The starting design was a 65-residue minibinder that laid two helices against an ester cyclase from an unclassified Haladaptatus.

Target: MAIQSPTTENKQLARRFFEEVLSEKNFDLIDDLFAETYTHHDAESGRELHGRREFRKLLTEFTTAFPDVNMTIHDQLADDDHVVTRLTMTGTQTGPFGDMDATGKSVSIDGIVEHRVKNGKIVEGFPQWDMLGMMRQVGVVPDELAD

Starting design: MKLSELPKKYRVKKLKKDREVLKKFLKEAAEAGKVNKDTEIAEKYLKNIEAYLPEQEEIEKRRKQ

Backbone model:
């Protein structure tokens, strides 16, 4: 029987979320990975959600909009109760997402997501996605306005 | 530095740059008389950024009082 360190366990929780829940669409795992009191802090999209039920609704909307979503993890850093995952999201927007109607465009956007872990479950999330890059790739904002 | 502080630093820097790009886009669209779904989406994102950067706005308010 192997005993994993807290930092290894924290990295694995976040990895399973991106790979198994989002990329593989194993939504039954949400209750295994996330605390019922999970708080989601996404200021860029204007979403702050409380509880697993609200978070499941967001994930359903997201994966419906991008049914081929795939998450590629590049790095993870962790300490006692935090994990930071650097990754790229790819997908094709074939459904509406927030105020954006379906565009049929493919996107590849970078993100850094911080998760806080307590008692073996994710209790807080702080996603940072390149939303301006998303808007450029789907055609909301022209590329030539890059700073 | 704690691990949780690194993402916050990059988030603030990224959002400040995004804000300026969005302001320029929206200014040019307004001068061209364009009001459409794209400008509405950009305005909403700009609004979200402006709400997220409250620490700087609070500091500015305190300095003016």
């Amino acid at each position: 029987m192997a005993i994993q360190s807290p930092t290894t366990e924290n990295k694995q929780l976040a990895r399973r979320f991106f790979e198994e829940v989002l990329s593989e669409k194993n939504f039954d795992l949400i209750d295994d990975l996330f605390a019922e009191t999970y708080t989601h802090h996404d200021a860029e999209s204007g979403r702050e959600l409380h509880g697993r039920r609200e978070f499941r609704k967001l994930l359903t909307e997201f994966t419906t909009a991008f049914p081929d979503v795939n998450m590629t993890i590049h790095d993870q850093l962790a300490d006692d109760d935090h994990v930071v995952t650097r990754l790229t999201m790819t997908g094709t927007q074939t459904g509406p997402f927030g105020d954006m109607d379906a565009t049929g465009k493919s996107v590849s956007i970078d993100g850094i997501v911080e998760h806080r872990v307590k008692n073996g479950k994710i209790v807080e999330g702080f996603p940072q996605w390149d939303m301006l890059g998303m808007m450029r790739q789907v055609g909301v904002v022209p590329d030539e306005l890059a700073d | 530095m704690k691990l949780s502080e690194l993402p916050k630093k990059y988030r603030v820097k990224k959002l400040k740059k995004d804000r300026e790009v969005l302001k320029k886009f929206l200014k040019e669209a307004a001068e061209a008389g364009k009001v459409n779904k794209d400008t509405e989406i950009a305005e909403k994102y700009l609004k979200n950024i402006e709400a997220y950067l409250p620490e700087q706005e609070e500091i500015e308010k305190r300095r003016k009082q």

The binder's first helix ran from the target's strands around Val84 and Gln128 toward its C-terminal tail. The second crossed target Asp99, Met135 and the loop carrying Glu44. All structures here were generated by a model, and all effects on binding were predicted from those interfaces, not measured.

## Candidate 1

L15Y replaced a first-helix leucine that rested against target Glu44. The substitution was predicted to be helpful, and this candidate became the incumbent. Tyr15 kept the packing and added a hydrogen bond to Glu44, suggesting that a longer side chain with a polar tip suited this spot.

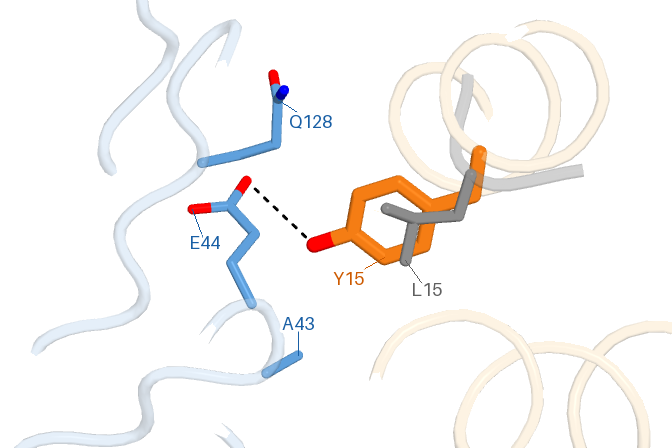
L15Y near target Ala43, Glu44 and Gln128, with the old side chain gray, the new one orange and target residues blue. Only one of the repeated predictions is pictured each time, with dashes for its possible hydrogen bonds; the text goes by what most predictions agree on, which may be fewer bonds.

## Candidate 2

D18Q neutralized a first-helix aspartate that touched target Leu132 and sat near the like charge of Asp130. The predicted effect was strongly negative. Gln18 hydrogen-bonded to Asp130, while binder Lys14 lost its salt bridge to that residue, though this exchange need not explain so large a drop.

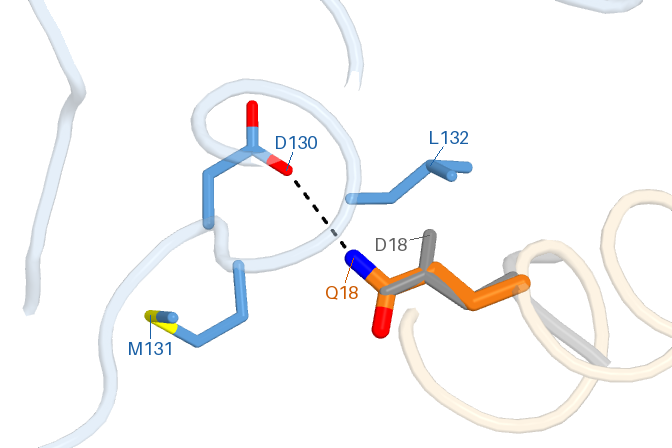
D18Q beside target Asp130, Met131 and Leu132.

## Candidate 3

R11E reversed the charge of a first-helix arginine that lay against target Gln128 and hydrogen-bonded to the backbone of Phe126 and Pro127. Predicted affinity was far lower. Glu11 kept only the Gln128 contact. A carboxylate cannot donate those hydrogen bonds, and it was probably unwelcome near the target's Glu44 and Glu114.

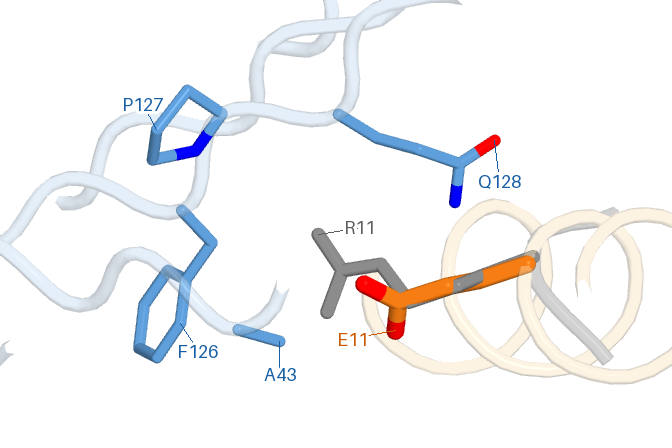
R11E with target Ala43, Phe126, Pro127 and Gln128.

## Candidate 4

P7A, E28Q and D38N came together. In the first helix, Pro7 touched target Val84 and Glu114, and Glu28 had no lasting partner; in the second, Asp38 touched Val140. The set was computed to be favorable and became the incumbent, with Tyr15 retained.

Ala7 kept the Glu114 contact, while Gln28 and Asn38 hydrogen-bonded to the target backbone at Ala146 and Gly139. Binder Arg11 traded its backbone bonds for a salt bridge to Glu114, and Tyr15 switched its bond from Glu44 to the Pro127 backbone. Turning two acids into amides may have suited this acidic target, but no single substitution could be credited.

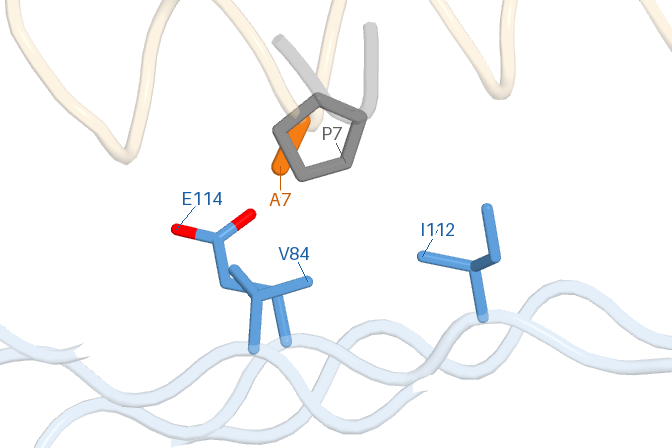
P7A near target Val84, Ile112 and Glu114.

## Candidate 5

D18Q returned on the new incumbent with V35D and E57A. Binder Asp18 still sat by target Asp130 and Leu132, whereas Val35 in the loop and Glu57 in the second helix had no regular partners. The combination was predicted to be harmless but was not kept. Gln18 touched Leu132, the other two stayed uninvolved, and binder Lys14 again lost its salt bridge.

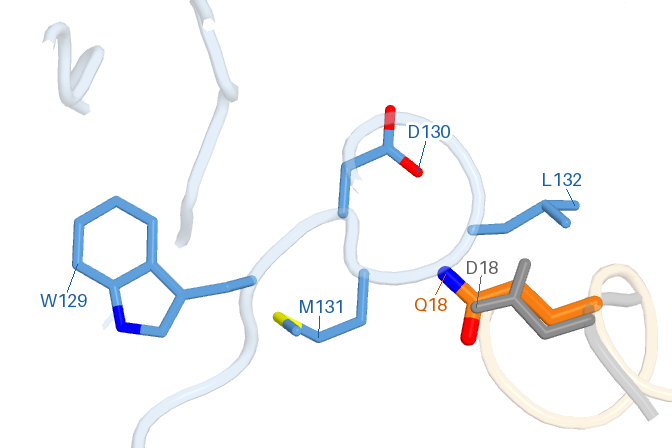
D18Q with target Trp129, Asp130, Met131 and Leu132.

## Candidate 6

R11Y, D18M and N48H replaced the arginine paired with target Glu114, the aspartate by Leu132, and a second-helix asparagine bonded to the Glu44 backbone. Together they were predicted to be damaging. Tyr11 hydrogen-bonded to Glu114, Met18 touched Met131 and Leu132, and His48 bonded to the Ser45 backbone. These reasonable-looking contacts neither explained the decline nor identified a culprit.

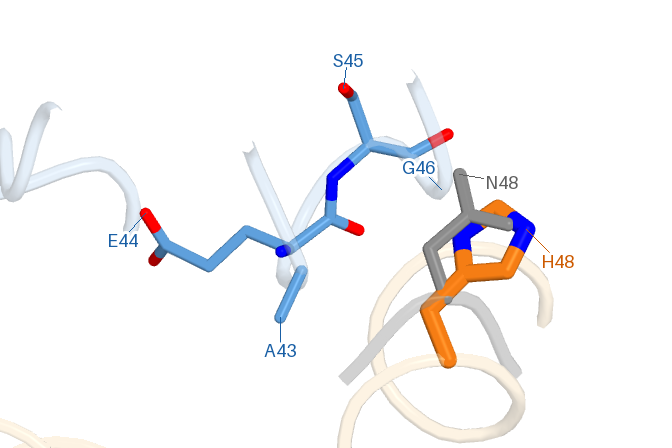
N48H against target Ala43, Glu44, Ser45 and Gly46.

## Candidate 7

D18Q was next made alone, again removing the acid beside target Asp130 and Leu132. Predicted affinity was essentially unchanged, and the incumbent stood. Gln18 bonded to the target backbone at Trp129 and Leu132, and binder Lys14 once more let go of Asp130. That loss therefore could not by itself account for candidate 2; the substitution's effect apparently depended on the surrounding design.

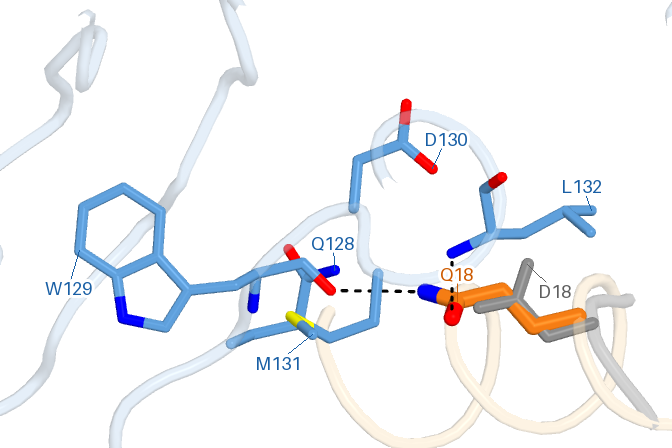
D18Q alongside target residues Gln128 through Leu132.

## Candidate 8

K13A shortened a first-helix lysine with no persistent target contact. The predicted effect was neutral, so it was not adopted. Ala13 made no contact either, as expected for a position outside the interface.

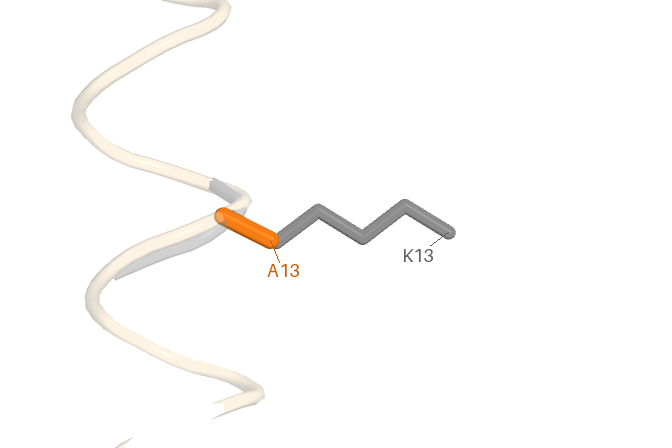
K13A, with no target residue close enough to draw.

## Candidate 9

R11E was combined with L22D and E55S. Binder Arg11 paired with target Glu114, Leu22 grazed Leu132 and Val141, and Glu55 lay near the like charge of Glu48. This set was predicted to be severely harmful. No reliable binding arrangement emerged, so new contacts could not be read. An acid facing Glu114 was a likely cause, given candidate 3, though Asp22 also brought charge to a hydrophobic patch.

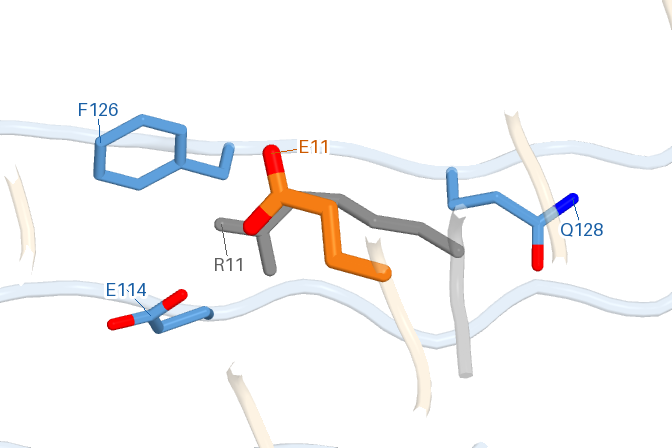
R11E laid onto the earlier design's pose, near target Glu114, Phe126 and Gln128.

## Candidate 10

K14R, Q28K and Q56R altered binder residues that, respectively, paired with target Asp130, bonded to the Ala146 backbone and touched Phe126. They were predicted to be tolerated, without displacing the incumbent. Arg14 preserved the salt bridge, Lys28 only brushed Ala146, and Arg56 disengaged, suggesting that the latter two contacts were not essential.

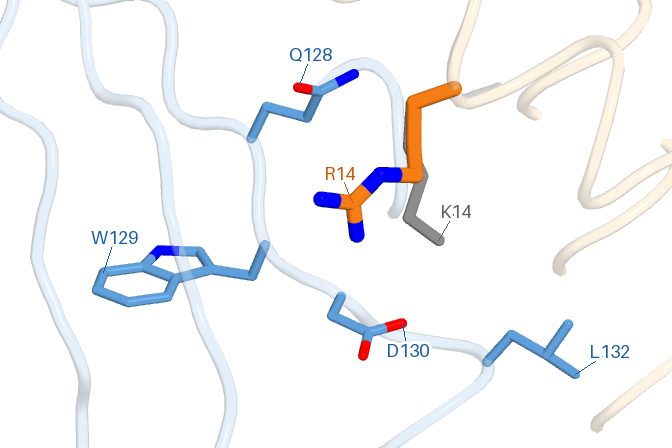
K14R with target Gln128, Trp129, Asp130 and Leu132.

## Candidate 11

A7P, Y15L and Q28E restored three starting residues. Binder Ala7 had touched target Glu114, Tyr15 had engaged Ala43, Gln128 and the Pro127 backbone, and Gln28 had bonded to Ala146. The reversal was computed to be unfavorable. Pro7 touched Val84, but Leu15 and Glu28 scarcely reached the target, and binder Arg11 lost its salt bridge. Losing tyrosine plausibly contributed, given candidate 1.

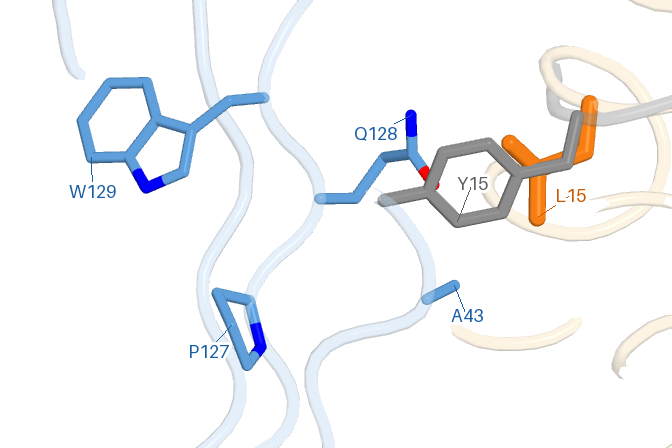
Y15L near target Ala43, Pro127, Gln128 and Trp129.

## Candidate 12

L22S put a small polar residue where the binder's leucine skimmed target Leu132 and Val141. Predicted affinity held steady, and the incumbent remained. Ser22 just reached Leu132, so the leucine had probably contributed little.

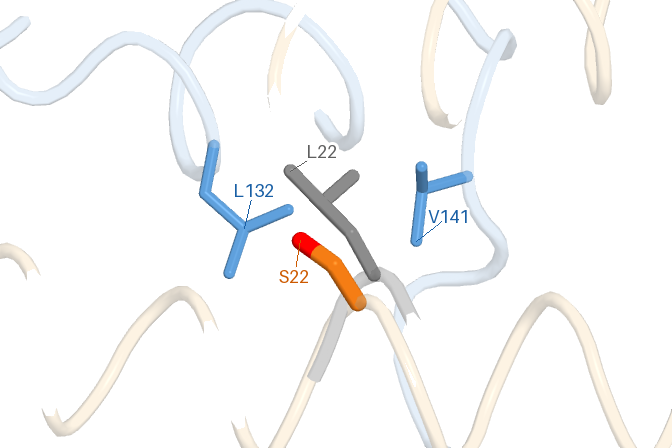
L22S beside target Leu132 and Val141.

## Candidate 13

Y15K, Y52F and R63K changed the tyrosine bonded to target Pro127, a second-helix tyrosine lying on His41 through Ala43, and a C-terminal arginine paired with Glu114. The trio was predicted to be harmless but was not retained. Lys15 hydrogen-bonded to Gln128, Phe52 kept only Ala43, and Lys63 lost contact. Reach and a polar tip may have mattered more at position 15 than the ring.

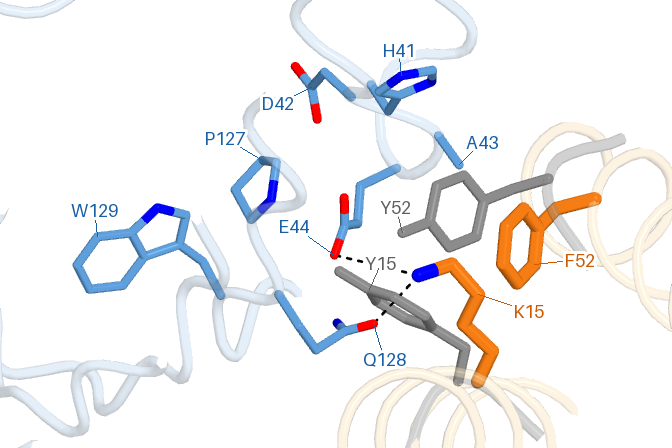
Y15K and Y52F with target His41 through Glu44 and Pro127 through Trp129.

## Candidate 14

Y10K, L22H and K24R all fell in the first helix. Tyr10 touched target Ile112, Leu22 lay lightly against Leu132 and Val141, and Lys24 engaged Leu145, Ala146 and Asp147. The predicted effect was negligible, leaving the incumbent in place. Lys10 made only glancing contacts, His22 reached Met135, and Arg24 kept the Asp147 salt bridge, so either basic residue seemed to serve there.

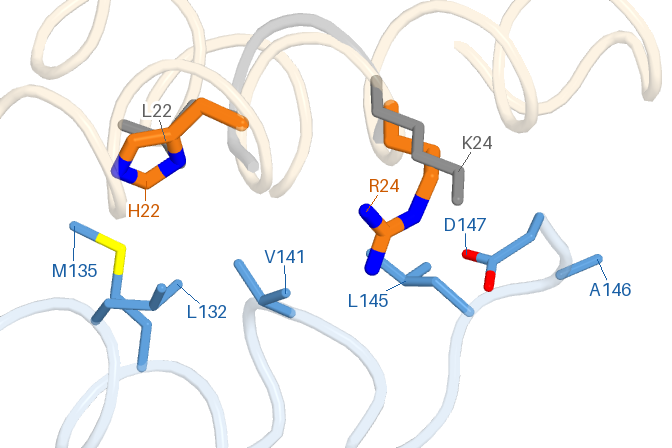
K24R and L22H near target Leu132, Met135, Val141 and Leu145 through Asp147.

## Candidate 15

K37H replaced a second-helix lysine hydrogen-bonded to the backbone of target Asp99. It was predicted to be tolerated and was not carried forward. His37 made the same bond, which apparently did not require lysine.

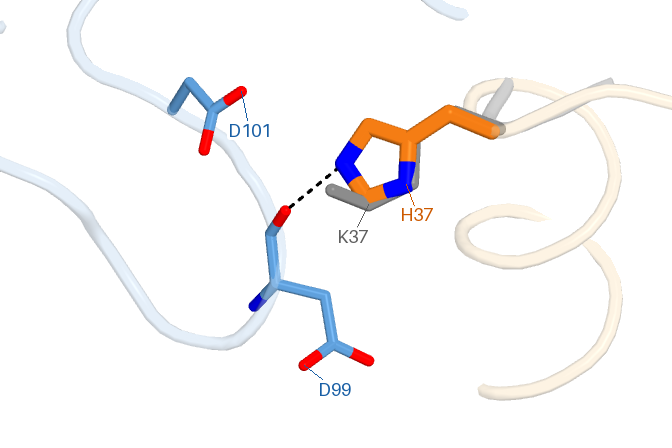
K37H by target Asp99 and Asp101.

## Candidate 16

K14T, F25Y and I49F were made together. Binder Lys14 paired with target Asp130, Phe25 lay on Val141, Pro142 and Leu145, and Ile49 grazed Ala43. Predicted affinity barely moved, so the incumbent stayed. Thr14 gave up the salt bridge, Tyr25 kept its packing and bonded to the Val140 backbone, and Phe49 settled against Ala43. Either the bridge mattered little or the gains offset it.

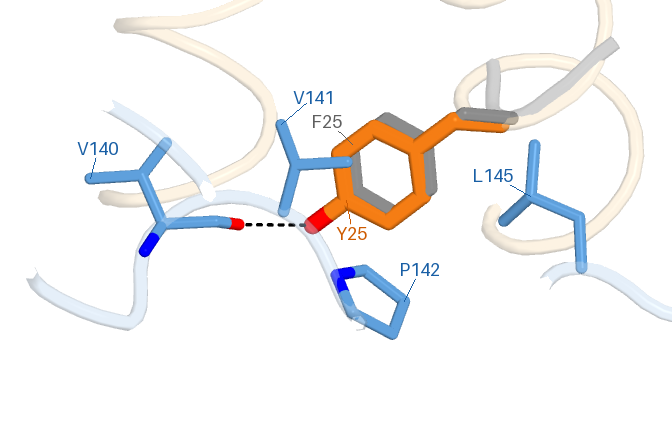
F25Y against target Val140, Val141, Pro142 and Leu145.

## Candidate 17

L22F enlarged the binder leucine at the edge of target Leu132 and Val141. This was computed to be neutral and was not kept. Phe22 packed against both and against Met135, yet did no better than serine, suggesting little reward for filling this space.

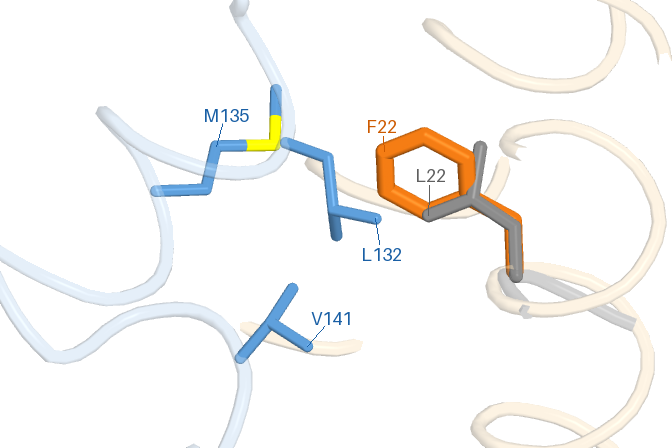
L22F with target Leu132, Met135 and Val141.

## Candidate 18

R11V, I41L and Y45F changed the arginine paired with target Glu114 and two second-helix residues: Ile41, on Asp99, Met100 and Val140, and Tyr45, on Glu44, Met131 and Met135. The set was predicted to be harmless, and the incumbent held. Leu41 and Phe45 reproduced the packing, while Val11 touched only Gln128. The arginine's salt bridge thus appeared dispensable in this combination.

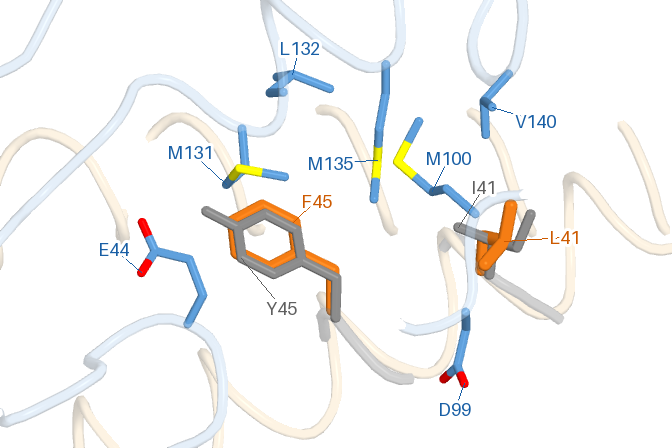
Y45F and I41L near target Glu44, Asp99, Met100, Met131, Met135 and Val140.

## Candidate 19

R11F, I59F and R62H replaced the same arginine, an isoleucine touching target His41 and Phe126, and an arginine paired with Glu48. Predicted affinity stayed about level, and the set was not adopted. Phe11 spread over Ile112 and Phe126 through Gln128, while Phe59 and His62 lost contact. Packing at position 11 may have made up for the missing charge pairs.

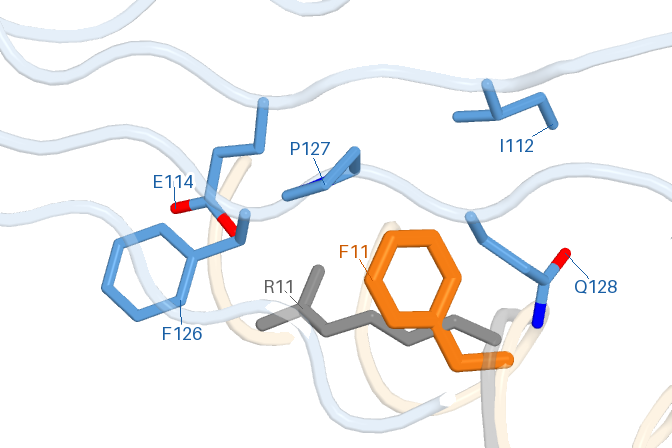
R11F with target Ile112, Glu114, Phe126, Pro127 and Gln128.

## The final design

The best design was candidate 4, carrying P7A, L15Y, E28Q and D38N. Its predicted affinity was far higher than the starting design's, and its interface was modelled with confidence.

Final design: MKLSELAKKYRVKKYKKDREVLKKFLKQAAEAGKVNKNTEIAEKYLKNIEAYLPEQEEIEKRRKQ

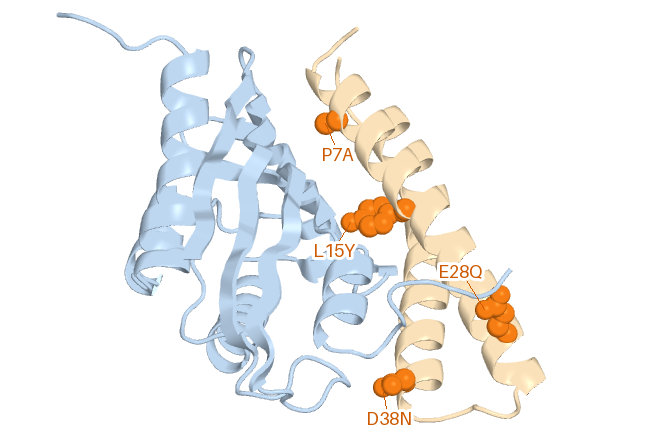
The final complex, with the target pale blue, the binder pale orange and side chains that differ from the start as orange spheres.

## What this target wanted

The predictions favored a long, polar-tipped side chain at binder position 15, with tyrosine the only substitution helpful on its own. They also favored Ala7, Gln28 and Asn38 as a group. Position 11 suited arginine facing target Glu114, though valine and phenylalanine were tolerated in combinations.

Hydrophobic packing came from binder Leu3 near target Val84, Val21 on Leu132, an aromatic residue at 25 on Val141 and Pro142, an aliphatic one at 41 on Met100 and Val140, and an aromatic one at 45 on Met131 and Met135. These were retained or changed conservatively, so their necessity was untested. Binder lysines 14, 24 and 44 met target Asp130, Asp147 and Asp99, while positions 13 and 22 were permissive.

Above all, the predictions argued against an acid at binder position 11. Removing Asp18 never brought a predicted gain despite its like-charged neighbor, and extra contacts alone were no guarantee of higher predicted affinity.